# A minibinder against a bacterial CULT domain-containing protein

The starting design is a 92-residue minibinder that rests two helices and a loop against a bacterial CULT domain-containing protein. All structures and outcomes here are computed, with nothing measured in a laboratory.

Target: MEVICKQSPHRVSGEESKILSQKEEIIVCAYCNHYITDPLKQIIVNGSFSHVFANPHGYVFEIGCFSHAGGCRPSSMSSDEFSWFTGFSWQICSCNYCSNHLGWMFSSKLKIFYGLILERLIFP

Starting binder: NEKYKKMVEIIIKYLKVQAKDNPKEAKQMEKLLRKALKDPGLRGKLFRLIKGYYILFNIFKKKYPNSQDPDVKELLKNFKEYEEDFKEIAEQ

Binder helix 2 lies across target P56 and the target loop from D80 to T86, to which binder D21 and N22 also hydrogen-bond. Helix 3 covers the target's strands and connecting loop from V52 to V60. Each mutant is built on, and compared with, the best design so far, called the reference.

## Helix 2 and positions outside the interface

The E25F mutant is predicted to engage the target far more strongly than the starting design does. The helix 2 glutamate lies against target F82, S83 and W84, and phenylalanine keeps the contacts with the aromatic pair. Binder L56 also gains target A54, while binder K63 loses its salt bridge to target E62. Removing a carboxylate from beside these rings plausibly helps. This mutant becomes the reference.

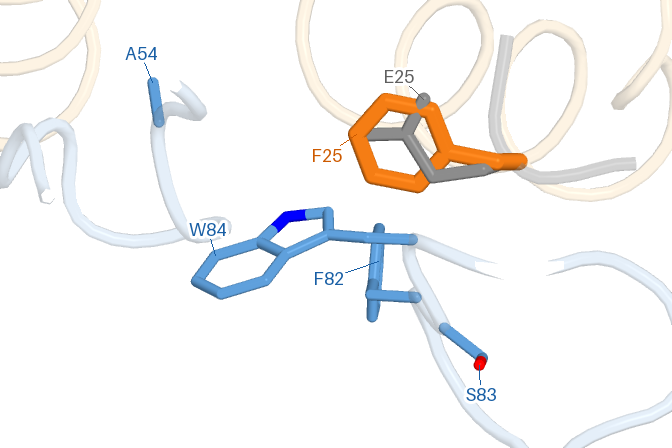
E25F, with the old side chain in gray, the new one in orange, and target A54, F82, S83 and W84 in blue. These views use one predicted model apiece and draw its polar contacts as dashes; only those that persist from model to model count as bonds in the text.

The predicted consequence of E83K is roughly preserved binding. Neither side chain at this helix 4 position makes a lasting target contact, which may explain why reversing the charge matters little, although binder I59 loses target V52. The reference stands.

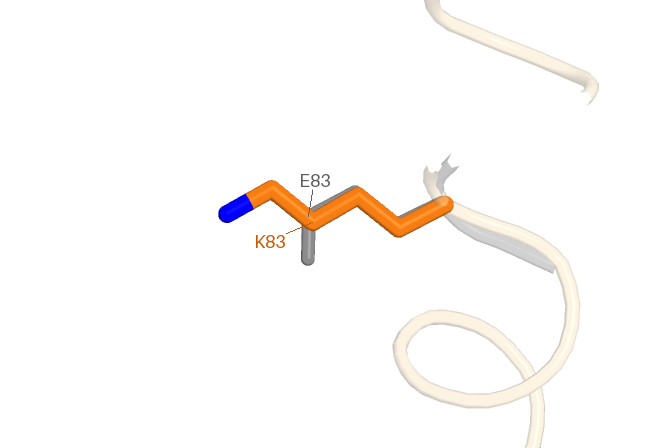
E83K, with no target residue near enough to draw.

Should the binder carry L32F, its affinity is expected to fall. Leucine on helix 2 fits against target P56 and F82, whereas phenylalanine only grazes P56. The site seems to need a particular shape as well as hydrophobicity, and leucine stays.

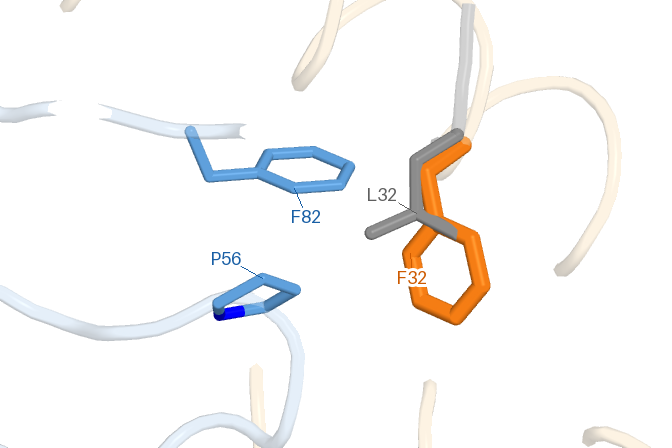
L32F beside target P56 and F82.

For P40K, the computed verdict on binding is neutral. Neither proline nor lysine in this binder loop holds on to the target. Binder I59 again loses target V52 at little apparent cost, and the change is not kept.

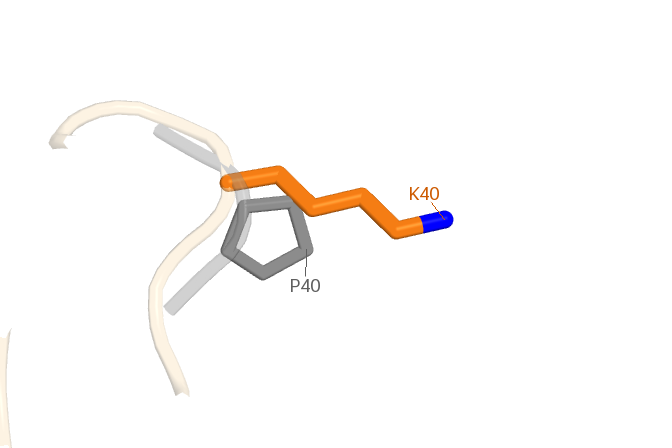
P40K, with no target residue within drawing range.

## Helix 3 and the target strands

Under Q28F/R48I/L56S, predicted affinity moves sharply downward. In the reference, binder Q28 hydrogen-bonds to the backbone of target F82, binder R48 leans on target Y59, and binder L56 nestles among target V52, F53, A54 and V60. The mutant cannot be placed reliably on the target. Losing a hydrogen bond and a hydrophobic anchor could account for this, but no single change can be blamed.

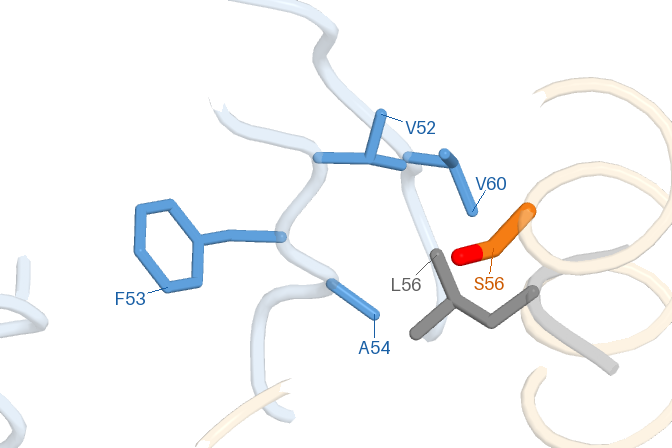
L56S beside target V52, F53, A54 and V60.

The L49F mutant is modelled as engaging the target far less strongly than the reference does. Leucine on helix 3 merely brushes target N55 through G58. Phenylalanine settles against target P56 and G58, but binder L56 loses target F53 and A54. The larger ring may prop the helix away from more valuable contacts.

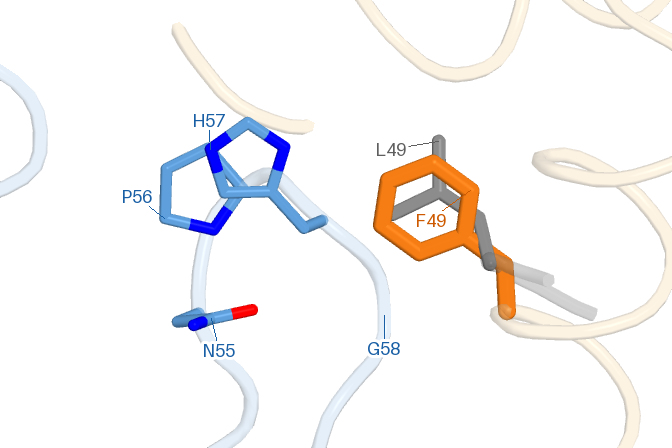
L49F beside target N55, P56, H57 and G58.

The computed consequence of D21M/L32G/R48F is greatly weakened binding. Binder M21 retains the backbone hydrogen bond to target T86 and adds target N46. However, glycine gives up the leucine's contacts with target P56 and F82, and binder F48 only skims target H57, G58 and Y59, where arginine rested on Y59. The lost packing probably outweighs the gains, though the changes are not separated here.

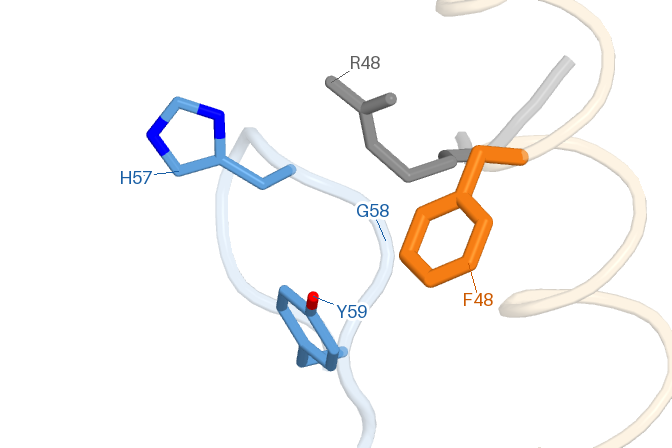
R48F beside target H57, G58 and Y59.

Should the binder carry L56Y, its predicted affinity falls. Tyrosine keeps target V52 and V60 but loses F53 and A54, and the return of the salt bridge from binder K63 to target E62 does not compensate. A compact aliphatic side chain appears to suit this nonpolar patch better than a long, flat phenol. The reference remains E25F.

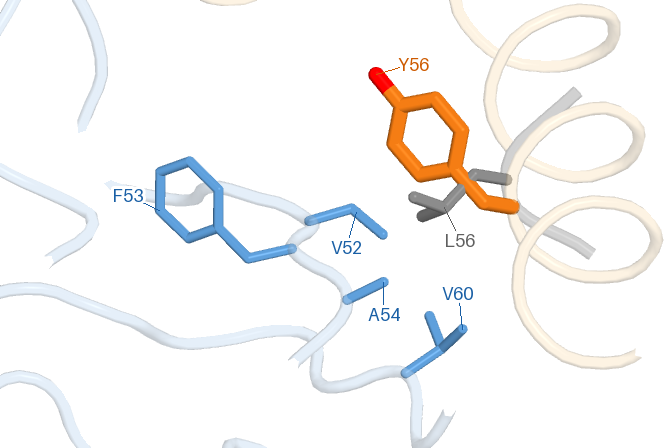
L56Y beside target V52, F53, A54 and V60.

## Helix 2 and the target's aromatic loop

For F25R, the predicted verdict is neutral. Arginine preserves the contacts with target F82 and W84 and adds a hydrogen bond to the backbone of target A54. Its long chain and flat, positive tip can lie favorably against aromatic rings, which may let it stand in for phenylalanine. The reference keeps F25.

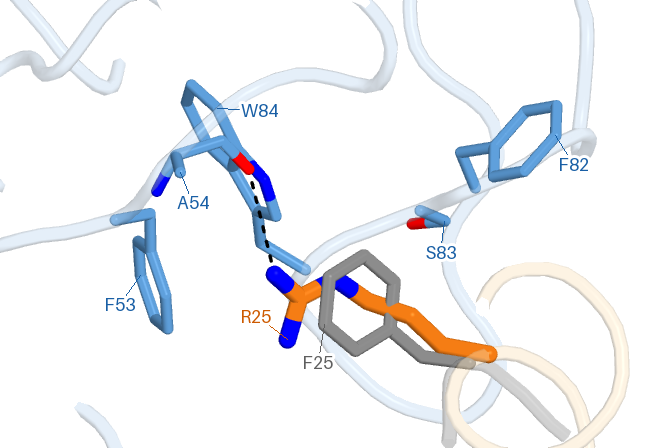
F25R beside target F53, A54, F82, S83 and W84.

Under Q28F, modelled affinity drops steeply. Phenylalanine touches target P56 and F82 but cannot make the glutamine's hydrogen bond to the F82 backbone. Binder K24 also loses its salt bridge to target D80, and binder M29 loses target F82. The ring seems both to remove a polar anchor and to disturb its neighbors.

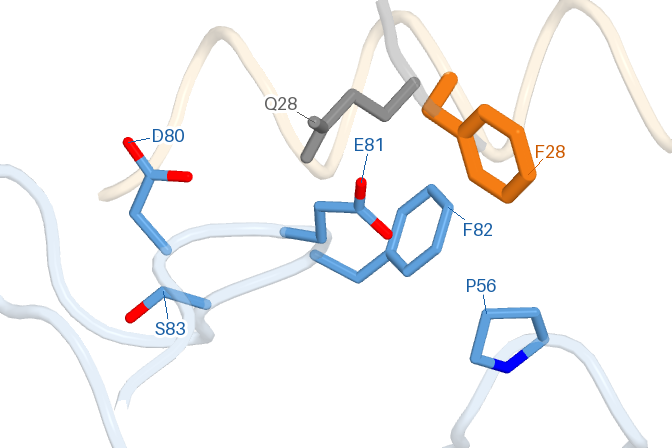
Q28F beside target P56 and D80 through S83.

The F25V mutant is predicted to hold the target far less strongly than the reference does. Valine reaches target F82 but no longer W84. Its branching close to the backbone may also sit poorly in this helix.

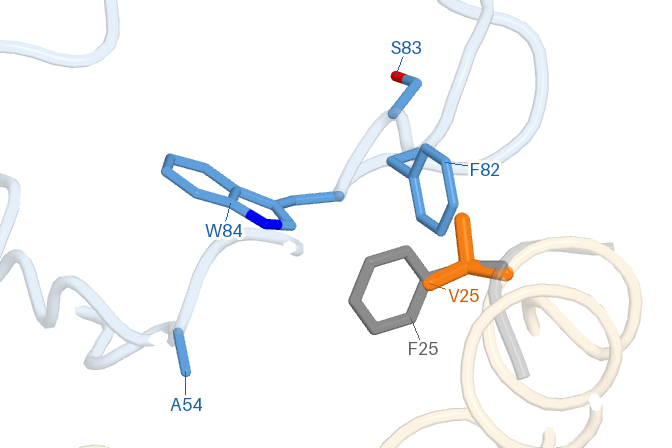
F25V beside target A54, F82, S83 and W84.

The expected consequence of Q28H/G52Y/L56N is much weaker binding. The changes replace the glutamine bonded to target F82, add bulk where a helix 3 glycine just meets target G58 and V60, and put a polar amide in place of the leucine on the strands. Any of these could contribute, and no dependable bound arrangement emerges to distinguish them.

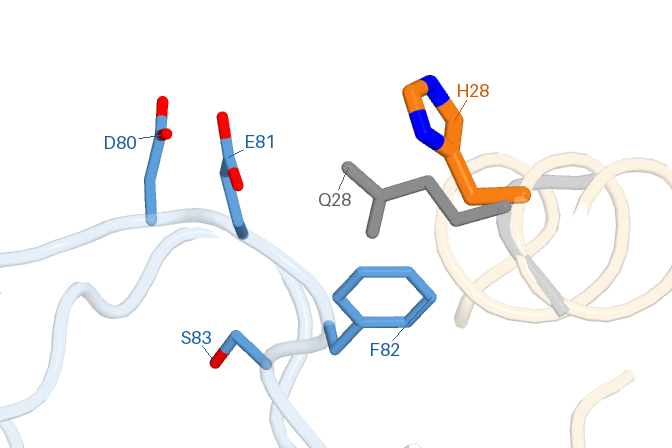
Q28H, laid onto the reference's pose, beside target D80 through S83.

Should the binder carry F25G, its affinity is predicted to hold about steady. Glycine loses the packing against target F82 and W84, but the adjacent binder loop adjusts, with N22 now lying against target W84 and bonding to the backbone of target T86. A large side chain is therefore not essential here. Glycine may allow a compensating fit that valine and glutamate obstruct, although the contacts do not settle this. The reference is unchanged.

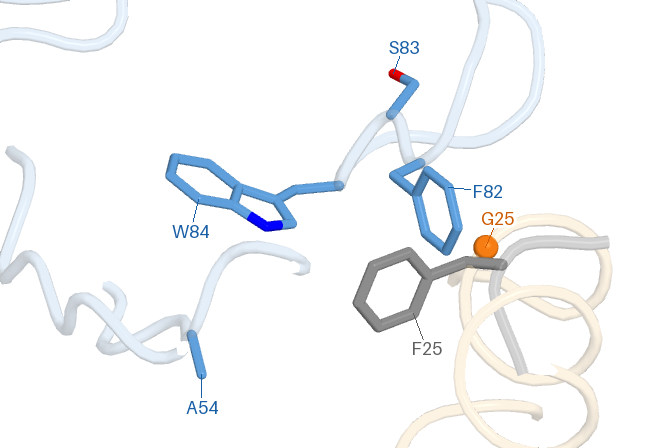
F25G beside target A54, F82, S83 and W84.

## Across both contact helices and the binder loop

For A19F/Q28E/K45L, the computed verdict is favorable. In the binder loop, F19 reaches target F53, where alanine had no lasting contact. Binder E28 keeps the hydrogen bond to the target F82 backbone and lies against E81 and F82. On helix 3, L45 rests on target H57, which lysine only brushed. Binder K24 trades its salt bridge with target D80 for a bond to that residue's backbone. Wider nonpolar contact with the polar anchor intact is a plausible explanation, but the credit belongs to the set. All three changes enter the reference.

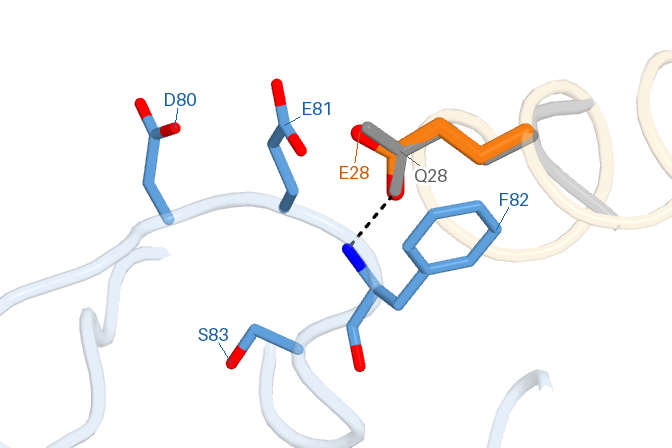
Q28E beside target D80, E81, F82 and S83.

Under F25R/R48E/I55R, predicted affinity moves far below that of the new reference. There, binder F25 contacts target F82 through W84, binder R48 lies along target H57 through Y59, and binder I55 covers target V60. The mutant has no trustworthy placement. Because F25R alone is tolerated in the earlier reference, suspicion falls on the altered charges of helix 3, though a combined effect is possible.

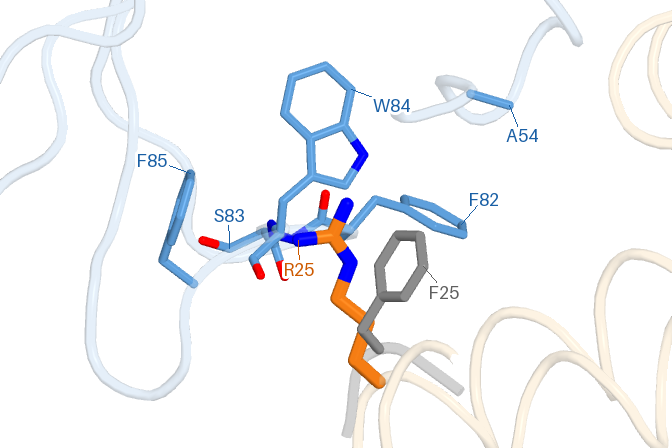
F25R, laid onto the reference's pose, beside target A54 and F82 through F85.

The F25W/E28Y/I59E mutant is computed to engage the target far less strongly than the reference does. Tryptophan still meets target F82 and W84, and binder position 59 only grazes target V52 before and after. Tyrosine touches target P56 and F82 but loses the backbone hydrogen bond, while binder M29 and L32 both lose F82. The resemblance to Q28F points to the ring at position 28 without proving it responsible.

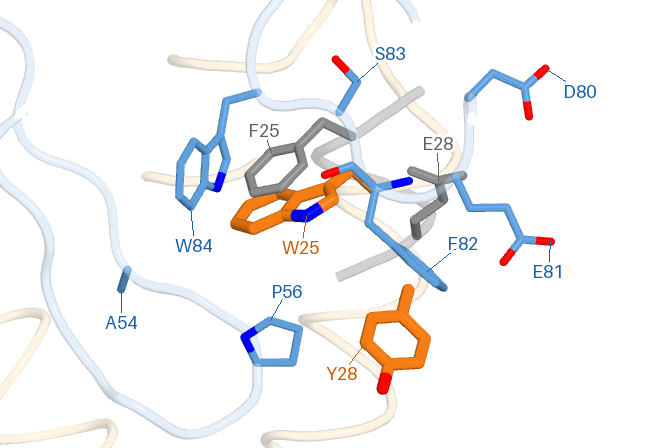
F25W and E28Y beside target A54, P56 and D80 through W84.

## The complete interface

The best design overall is A19F/E25F/Q28E/K45L. It is predicted to bind far more strongly than the starting design, and its interface is modelled with confidence.

Final binder: NEKYKKMVEIIIKYLKVQFKDNPKFAKEMEKLLRKALKDPGLRGLLFRLIKGYYILFNIFKKKYPNSQDPDVKELLKNFKEYEEDFKEIAEQ

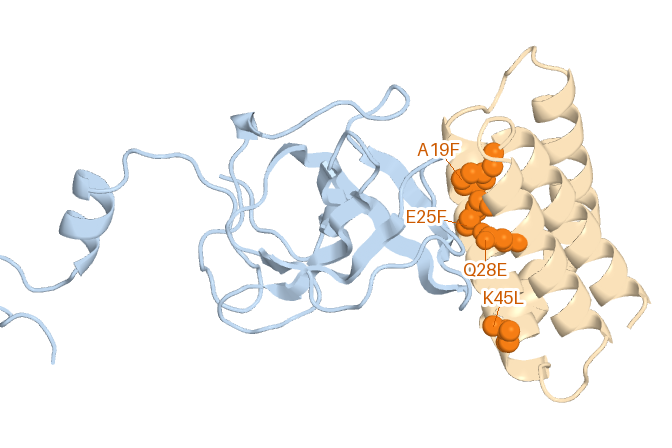
The final complex, with the target in pale blue, the binder in pale orange, and side chains that differ from the start as orange spheres.

The predictions favor a binder that holds both the target's aromatic loop and its neighboring strands. At the loop, they favor glutamine or glutamate at binder position 28, bonded to the backbone of target F82, and leucine at binder position 32 against target P56 and F82. Phenylalanine at binder position 25 suits target F82 and W84. Arginine and glycine do about as well as single changes, whereas glutamate and valine do much worse.

On the strands, the predictions favor leucine at binder position 56, spanning target V52, F53, A54 and V60, with binder R48 and I55 retained nearby. Binder F19 and L45 extend the nonpolar contact to target F53 and H57, and are supported as a set with E28. The changes to avoid are aromatic rings at binder positions 28, 32, 49 and 56 and, less certainly, polar or charged side chains at 55 and 56.